# Fitting an antibody Fv to an MqsA family antitoxin

The binder covers a surface made of several strands, a helix and neighbouring loops, where hydrophobic patches lie beside exposed glutamates. This surface belongs to a bacterial MqsA family antitoxin from a type II toxin-antitoxin system.

Target sequence: MIMECVICKHGKTKPGFVTVTLERDNCIIILKQVPADVCENCGEYYLSELVTETVLTKAEDAVNKGSEVEIIRYVA

Starting antibody Fv: VH: QITLKESGPTLVKPTQTLTLTCTFSGFSLSTAVNQESWIRQPPGKALEWLASINFFDFTSYNPSLKSRLTVTKDTSKNQVVLTMTNMDPVDTATYYCARAANQRFAYWGQGTLVTVSS VL: DIQMTQSPSSLSTSVGDRVTITCRASQDIDDNVAWYQQKPGKAPKLLIYDADKLRSGVASRFSGSGSGTDFTFTISSLQPEDVATYFCQQYEIVRYTFGQGTKLEIK

The two are predicted to dock like this:
Amino acid sequence: MIMECVICKHGKTKPGFVTVTLERDNCIIILKQVPADVCENCGEYYLSELVTETVLTKAEDAVNKGSEVEIIRYVA
Amino acid sequence: QITLKESGPTLVKPTQTLTLTCTFSGFSLSTAVNQESWIRQPPGKALEWLASINFFDFTSYNPSLKSRLTVTKDTSKNQVVLTMTNMDPVDTATYYCARAANQRFAYWGQGTLVTVSS
Amino acid sequence: DIQMTQSPSSLSTSVGDRVTITCRASQDIDDNVAWYQQKPGKAPKLLIYDADKLRSGVASRFSGSGSGTDFTFTISSLQPEDVATYFCQQYEIVRYTFGQGTKLEIK
């Protein structure tokens, strides 16, 4: 989705990929190549509802493995 | 255009609990996915990251301080709150709230000096 | 835990000189490094991200380079307003850490 950035209010978003890093229960989850709309001016990123749900599902799965660090590609 | 402002006590006695509030203006926490963070800096010393909370309410904490820290978010008030228990004089520092965009801190509050002394 | 070791700890040089500051990460962090400028009594200001990308509105005399574990921050021609402390920050993992800082002064 292309929109005016709501944070910096000077750039437009364009499709791109980001790394989403999360931590839960001492499990560090690094999700690589997550599709996002990224502000060309300030780097703020925005996830769709579908991508958000997928990120949460992958994060929960990683935590349930009991690992201390999980590095995951979004499309893997 | 967006601003972050720290508020809370500037003087705290040892063993007391510190509560700091960061109020965001110019955007809504309900629409942003990135992280809101607390970072402190003792006088003349390095920055130390304390805690982060994101849109999903995932929290992360500096491991050396984790037992003393809680970060929460209230999107209806556009605020993030840090609680730090059992304060000690070594915790005297300027406390910043900051917003990470893609994990680097592009927006900072002006900071608030918290002094911990008897 | 990823440690960021920054050098030098302080530097005194002349207006117009080239300034070089380095950070070394305790493990490979790809290009996940940011550089900040902090003036006395002020919050840090983000200058460089992804090791070599200049934030919009930052003067072109500032630059960064490196990947893996060794990173360099450069001011091509020091100006009086560049007197500040400079920090690197890693963001390979969510438990963010900062270099101890380099205090830059003018002779």

All structures and binding changes here are computational predictions, not experimental observations. Binder residues are labelled heavy or light and numbered sequentially along each chain, not by an antibody scheme. Each round mutates the parent sequence, meaning the best design so far, and is compared with it.

## Round 1: heavy Asn34→Gly

Heavy Asn34, in CDR-H1, hydrogen-bonds to target Glu44 and rests against target Tyr45. Does mutating it to glycine disrupt association with the target?

Result: No, predicted association is essentially unaffected, and the parent sequence stays. Glycine makes no lasting contact, which suggests that the asparagine's contacts bring little net benefit.

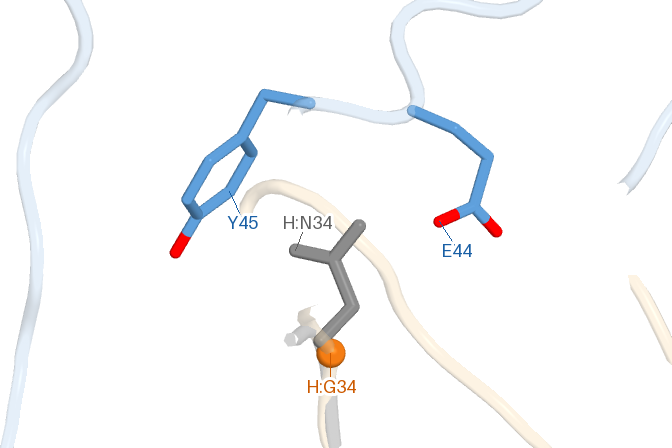
Heavy Asn34→Gly beside target Glu44 and Tyr45, with the old side chain gray, the new one orange and target residues blue. In every panel, a dashed line is a polar contact in that particular model; the discussion ignores those that don't recur across predictions.

## Round 2: heavy Ser60→Arg

Heavy Ser60, in CDR-H2, lies against target Glu23. How does an arginine here change binding?

Result: It severely erodes predicted binding and is discarded. The complex cannot be modelled reliably. Although arginine complements glutamate in charge, it may be too long for this site.

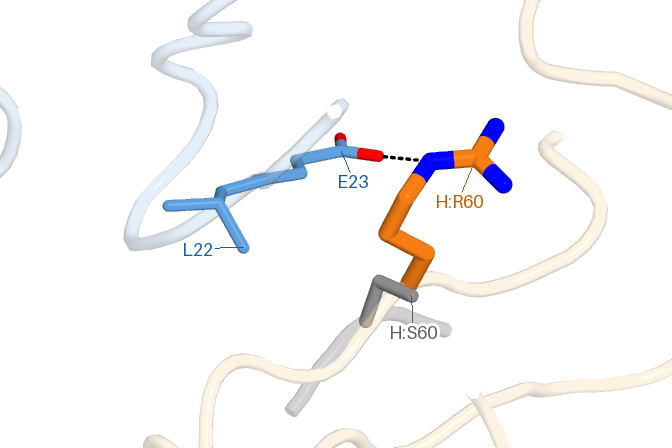
Heavy Ser60→Arg with target Leu22 and Glu23.

## Round 3: heavy Phe27→Leu, Phe56→Tyr and Ser60→Thr

Heavy Phe27 in CDR-H1 contacts target Ile7. In CDR-H2, heavy Phe56 covers Thr52, Val55 and Leu56 of the target helix, while heavy Ser60 meets target Glu23. Are leucine, tyrosine and threonine tolerated at these positions without loss of affinity?

Result: No, predicted affinity falls, and the parent sequence stays. No dependable structure emerges. A tyrosine hydroxyl might suit the largely hydrophobic helix poorly, but any of the three mutations could be responsible.

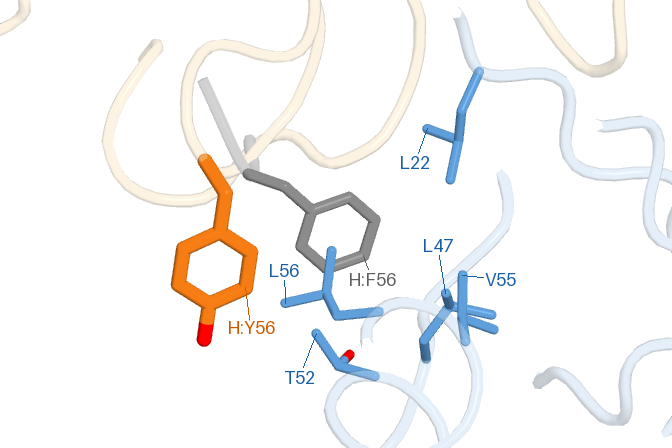
Heavy Phe56→Tyr with target Leu22, Leu47, Thr52, Val55 and Leu56.

## Round 4: heavy Tyr107→Ala and light Glu92→Tyr

Heavy Tyr107 in CDR-H3 leans on target Ile7, and light Glu92 in CDR-L3 grazes target Thr21 and Ile30. Is the variant with alanine and tyrosine in their places a poorer binder than the parent sequence?

Result: No, it is predicted to be about equivalent and is not adopted. The alanine loses hold of target Ile7, the new tyrosine only brushes target Ile30, and light Arg95 leaves target Ile28. Either both mutations matter little or their effects cancel.

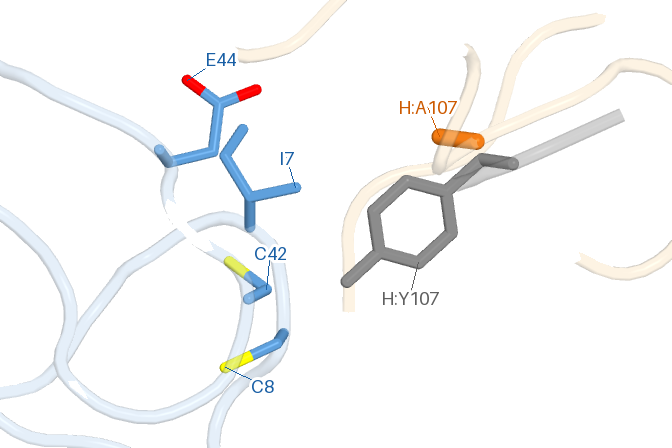
Heavy Tyr107→Ala with target Ile7, Cys8, Cys42 and Glu44.

## Round 5: heavy Asn54→Asp and light Ser56→His

Heavy Asn54 in CDR-H2 just reaches target Leu22, and light Ser56 in CDR-L2 hydrogen-bonds to target Asn41. Do aspartate and histidine at these positions disrupt association?

Result: No, predicted association is promoted, and this variant becomes the parent sequence. Histidine rests against target Asn41, while aspartate remains marginal to target Leu22. Heavy Thr31 and Ala32 gain contacts with target Val6 and Tyr46 respectively, and light Val94 loses target Thr21. This round alone cannot apportion the credit.

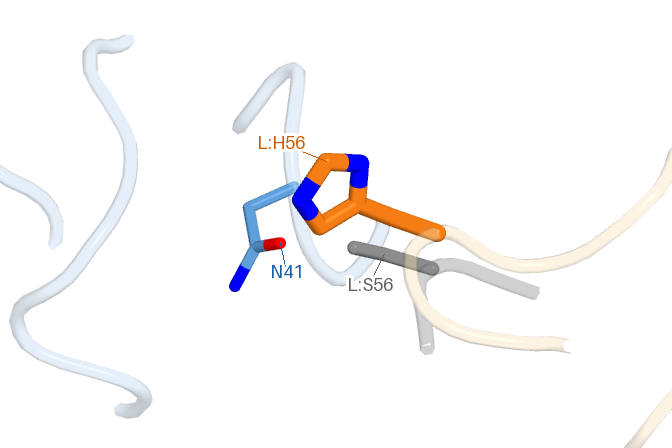
Light Ser56→His with target Asn41.

## Round 6: heavy Gly26→Ile and light Arg95→Leu

The backbone of heavy Gly26 in CDR-H1 hydrogen-bonds to target Lys9. Light Arg95 in CDR-L3 forms a salt bridge with target Glu23 and touches target Ile28. How do the two hydrophobic replacements change binding?

Result: They sharply erode modelled binding, and neither is kept. The binder's placement becomes uncertain. Leucine cannot form the salt bridge, and isoleucine may strain a backbone shaped for glycine, so either could explain the loss.

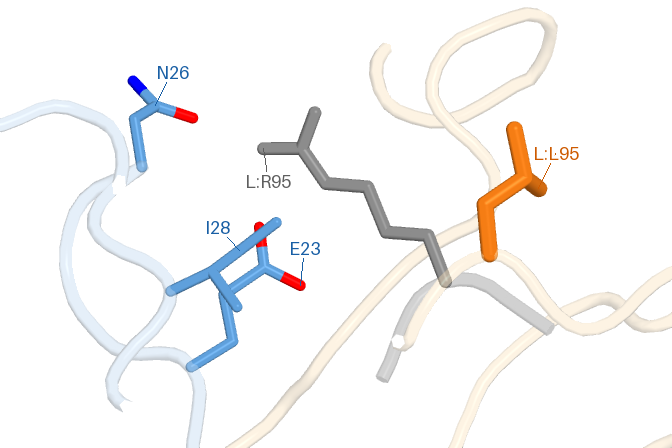
Light Arg95→Leu with target Glu23, Asn26 and Ile28.

## Round 7: light His56→Ser

Light His56 sits against target Asn41. Is a return to serine tolerated without loss of affinity?

Result: Yes, computed affinity is about unchanged, and the parent sequence retains histidine. Serine touches target Asn41 and restores the hydrogen bond. This points to heavy Asn54→Asp as the likely source of the gain in round 5, although its faint contact does not explain why.

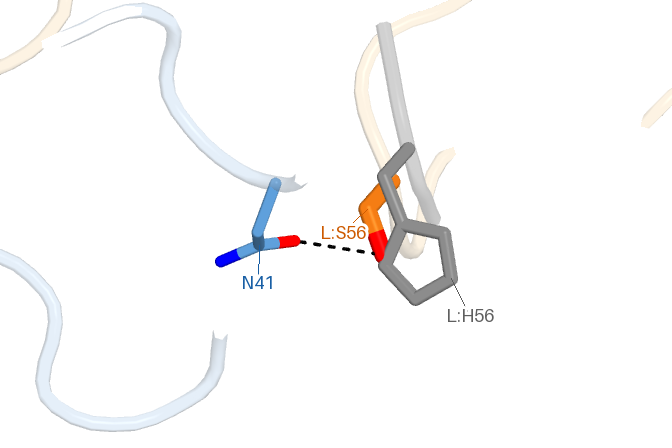
Light His56→Ser with target Asn41.

## Round 8: heavy Phe55→Ser, heavy Arg99→His and light Arg95→Leu

Heavy Phe55 in CDR-H2 contacts target Thr52. Heavy Arg99 in CDR-H3 forms a salt bridge with target Glu44, as light Arg95 does with target Glu23. Is a variant replacing all three a poorer binder than the parent sequence?

Result: Yes, it is predicted to be far poorer and is dropped. No trustworthy arrangement of the complex is found. Removing the positive partners of both glutamates is a plausible cause, though the lost aromatic ring may contribute.

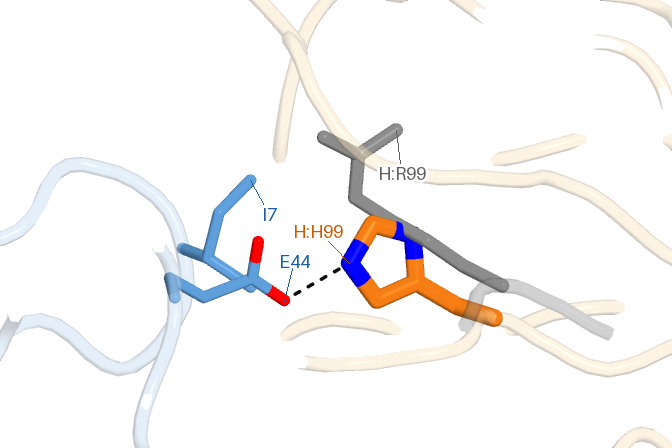
Heavy Arg99→His with target Ile7 and Glu44.

## Round 9: heavy Ser60→Arg, Tyr61→Thr and Tyr107→Phe

Heavy Ser60 now hydrogen-bonds to target Glu23, which neighbouring heavy Tyr61 only skims. Heavy Tyr107 contacts target Ile7. Do these three mutations disrupt association?

Result: Yes, predicted association is badly disrupted, and the parent sequence stands. Arginine touches target Glu23 without a hydrogen bond or salt bridge, threonine makes no stable contact, and phenylalanine meets target Ile7, Cys8 and Cys42. Heavy Gln103 also loses its bond to the backbone of target Thr19. Given round 2, arginine is the leading suspect.

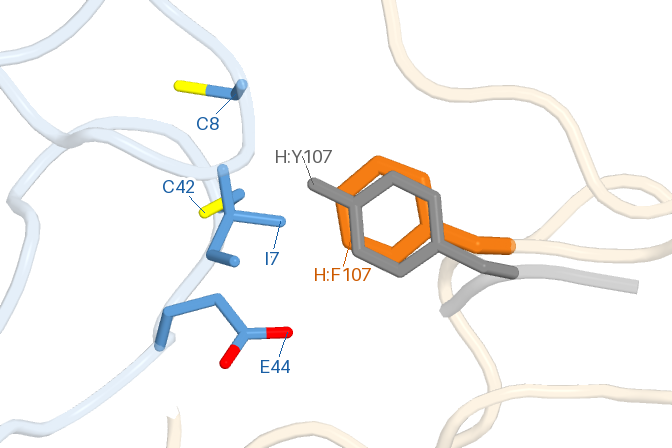
Heavy Tyr107→Phe with target Ile7, Cys8, Cys42 and Glu44.

## Round 10: light His56→Ser and Ile93→Phe

Light His56 contacts target Asn41, and light Ile93 in CDR-L3 lies against target Ile28. How do serine and phenylalanine here change binding?

Result: They leave predicted binding much as it is and are not carried forward. Serine hardly reaches target Asn41, while phenylalanine settles on target Ile30 instead of Ile28. Exchanging one hydrophobic contact for another appears to be an even trade.

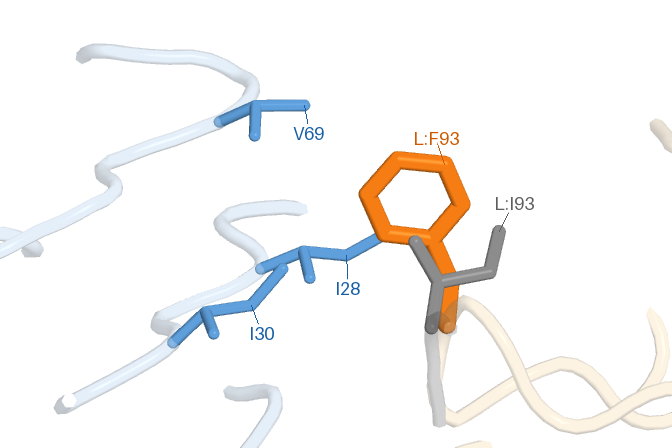
Light Ile93→Phe with target Ile28, Ile30 and Val69.

## Round 11: heavy Val33→Ala, heavy Asn34→Gly and light His56→Ser

In CDR-H1, heavy Val33 touches target Tyr45 and Leu47, while heavy Asn34 engages target Glu44 and Tyr45. Light His56 meets target Asn41. Is shrinking all three tolerated without loss of affinity?

Result: Yes, and predicted affinity even improves, so all three enter the parent sequence. Alanine keeps valine's contacts and adds a backbone-to-backbone hydrogen bond with target Tyr45. Glycine grazes that tyrosine, and serine hydrogen-bonds to target Asn41.

Smaller side chains may let the loop approach the target strand closely enough for their backbones to pair. The glycine and serine mutations are each neutral in earlier rounds, which hints at a role for alanine, but it is not tested alone.

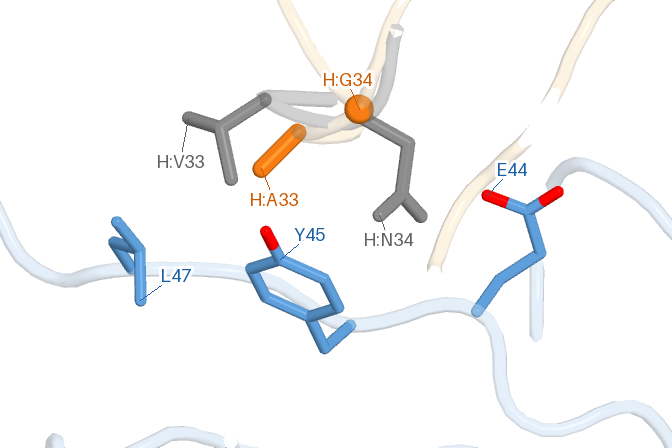
Heavy Val33→Ala and Asn34→Gly with target Glu44, Tyr45 and Leu47.

## Round 12: heavy Phe27→Met

Heavy Phe27 rests on target Ile7. Is the methionine variant a poorer binder than the parent sequence?

Result: No, it is modelled as roughly equivalent, and phenylalanine stays. Methionine keeps the contact with target Ile7, while hydrogen bonds elsewhere are both gained and lost. A flexible hydrophobic chain seems able to stand in for the ring.

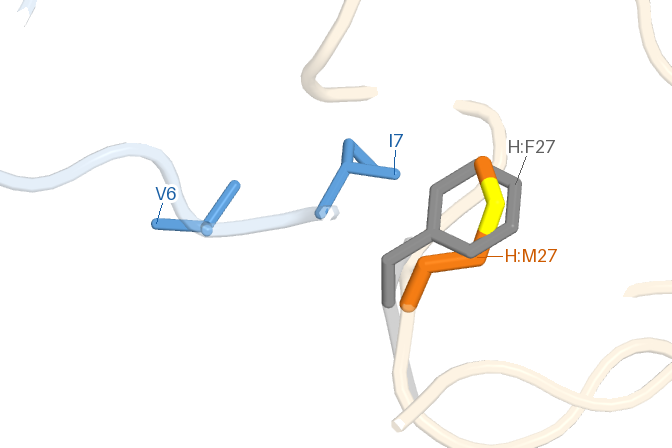
Heavy Phe27→Met with target Val6 and Ile7.

## Round 13: heavy Ala32→Tyr

Heavy Ala32, in CDR-H1, touches target Ile7 and Tyr46. Does tyrosine at this position disrupt association?

Result: Yes, predicted association is disrupted, and the mutation is rejected. Tyrosine keeps both contacts and adds target Val6, but the backbone hydrogen bonds from heavy Ala33 to target Tyr45 and from heavy Gly26 to target Lys9 disappear. The bulky ring probably pushes the loop out of position.

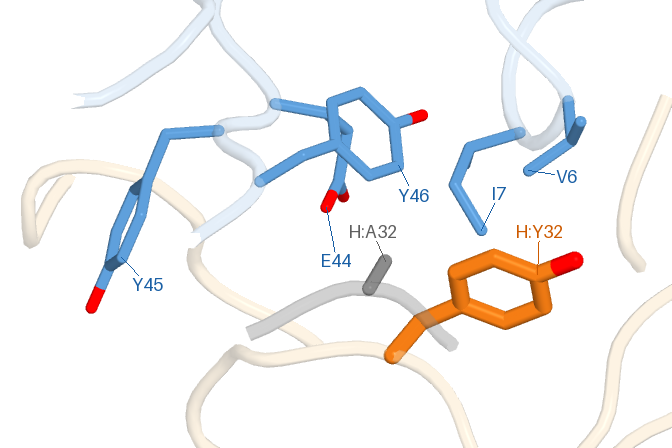
Heavy Ala32→Tyr with target Val6, Ile7, Glu44, Tyr45 and Tyr46.

## Round 14: heavy Ala33→Gln, heavy Tyr107→Leu and light Val94→Gln

Heavy Ala33 pairs with the backbone of target Tyr45 and touches target Leu47. Heavy Tyr107 contacts target Ile7, and light Val94 in CDR-L3 contacts target Thr21. How does this combination change binding?

Result: It erodes computed binding and is set aside. Heavy Gln33 and light Gln94 hydrogen-bond to the backbones of target Leu47 and Leu22 respectively. However, the pairing with target Tyr45 is gone, and heavy Leu107 scarcely reaches target Ile7. The new bonds may not make up for a poorer CDR-H1 fit, though no single mutation is isolated.

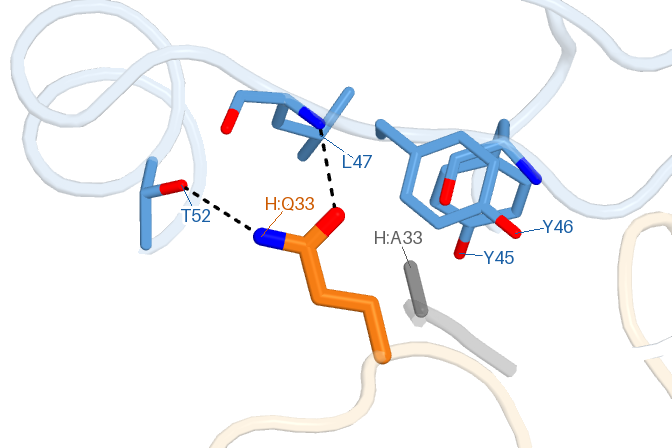
Heavy Ala33→Gln with target Tyr45, Tyr46, Leu47 and Thr52.

## Round 15: light Glu92→Phe

Light Glu92 makes only glancing contact with target Ile30. Is phenylalanine tolerated there without loss of affinity?

Result: Yes, and affinity is expected to improve, so the mutation joins the parent sequence. The ring only brushes target Thr21 and Ile30. Elsewhere, light Ile93 regains target Ile28, heavy Gln35 hydrogen-bonds to the backbone of target Thr21, and heavy Ser60 bonds to target Glu23.

Replacing a charge near hydrophobic residues may help the surrounding interface settle. Tyrosine brings no gain here in round 4, but its hydroxyl or the accompanying mutation could account for that.

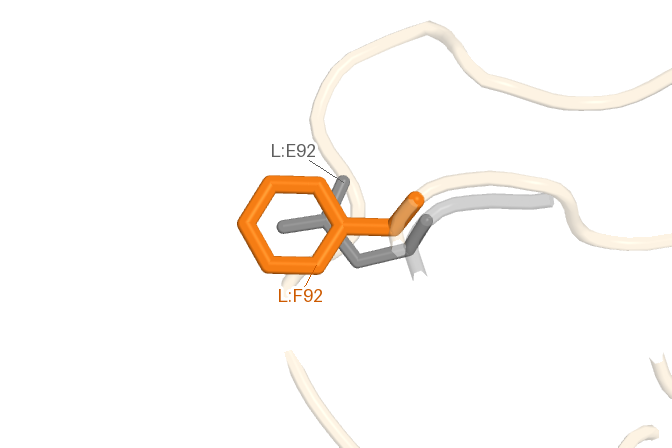
Light Glu92→Phe, with no target residue near enough to be drawn.

## Round 16: heavy Ala32→Gly

Heavy Ala32 still lies against target Ile7 and Tyr46. Is the glycine variant a poorer binder than the parent sequence?

Result: No, it is predicted to be a better binder and becomes the parent sequence. Glycine lightly skims target Glu44, Tyr45 and Tyr46. Heavy Thr31 shifts from target Tyr46 to Ile7, and heavy Gln103 regains its bond to the backbone of target Thr19. Losing the methyl group may give the loop room or flexibility to seat better.

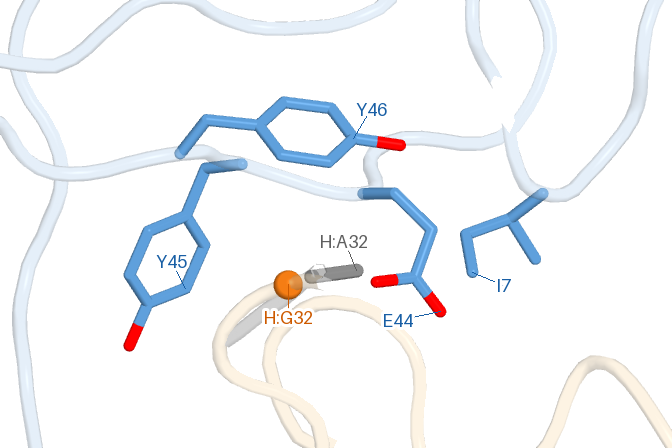
Heavy Ala32→Gly with target Ile7, Glu44, Tyr45 and Tyr46.

## Round 17: heavy Phe55→Tyr, Phe58→Pro and Tyr107→Phe

In CDR-H2, heavy Phe55 now touches target Leu47, and heavy Phe58 spans target Leu22, Arg24 and Leu56. Heavy Tyr107 meets target Ile7. Do these mutations disrupt association?

Result: Yes, modelled association is strongly disrupted, and none is kept. Proline retains only target Arg24, and heavy Ser60 loses target Glu23. Heavy Tyr55 moves to target Thr52, while heavy Phe107 touches target Ile7 and Cys42. Proline plausibly uncovers the leucines and distorts the loop, but the other mutations cannot be cleared.

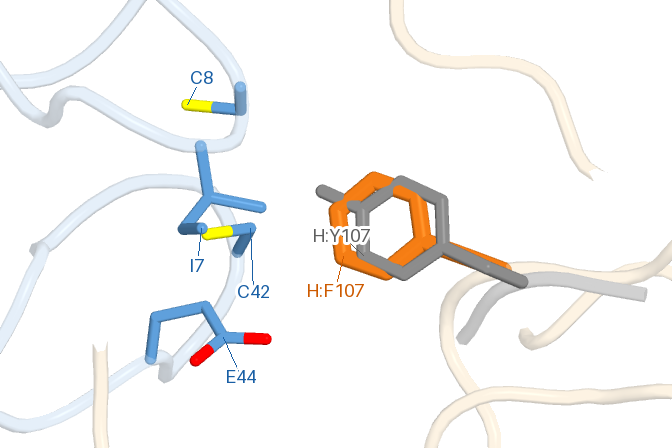
Heavy Tyr107→Phe with target Ile7, Cys8, Cys42 and Glu44.

## Round 18: heavy Gly32→Leu

Heavy Gly32 lies just within reach of target Glu44, Tyr45 and Tyr46. How does leucine here change binding?

Result: It greatly erodes predicted binding, so glycine stays. Leucine contacts target Val6, Ile7 and Tyr46, but heavy Thr31 loses target Ile7 and heavy Phe55 loses target Leu47. As with tyrosine, bulk here seems to cost more in loop fit than it earns in direct contact.

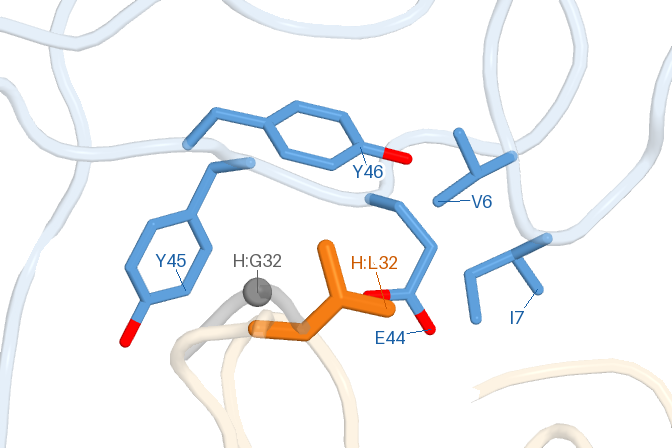
Heavy Gly32→Leu with target Val6, Ile7, Glu44, Tyr45 and Tyr46.

## The final design

The best design is the variant from round 16, which is predicted to bind far better than the starting Fv and has a confidently modelled interface. It carries heavy Ala32→Gly, Val33→Ala, Asn34→Gly and Asn54→Asp, together with light Glu92→Phe. Light position 56 is back to its original serine.

Final sequence: VH: QITLKESGPTLVKPTQTLTLTCTFSGFSLSTGAGQESWIRQPPGKALEWLASIDFFDFTSYNPSLKSRLTVTKDTSKNQVVLTMTNMDPVDTATYYCARAANQRFAYWGQGTLVTVSS VL: DIQMTQSPSSLSTSVGDRVTITCRASQDIDDNVAWYQQKPGKAPKLLIYDADKLRSGVASRFSGSGSGTDFTFTISSLQPEDVATYFCQQYFIVRYTFGQGTKLEIK

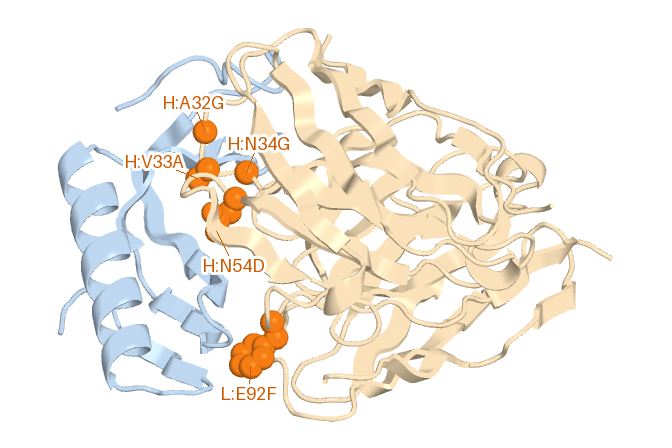
The final complex, with the target pale blue, the binder pale orange and side chains that differ from the start as orange spheres.

## What this target wants from a binder

The predictions favor small residues at heavy positions 32 to 34, where Gly-Ala-Gly appears to let CDR-H1 pair with the backbone of target Tyr45. They also favor aspartate at heavy 54, for reasons the contacts leave unclear.

The target's nonpolar patches call for hydrophobic cover. Heavy Phe56 and Phe58 lie over target Leu22 and the helix, while light Phe92 and Ile93 meet target Ile30 and Ile28. Heavy Phe27 and Tyr107 cover target Ile7, although these two positions allow some variation, as do light 56 and 93.

For polar contacts, the favored designs keep heavy Arg99 opposite target Glu44, with light Arg95 and the small, hydrogen-bonding heavy Ser60 opposite target Glu23. The case for keeping these arginines and the CDR-H2 phenylalanines rests on combined mutations, so it is less certain.

The predictions disfavor bulk at heavy 32 and arginine at heavy 60, and more tentatively glutamine at heavy 33, proline at heavy 58 and loss of either arginine's salt bridge. On this surface, a well-seated loop appears to be worth more than extra side-chain contact.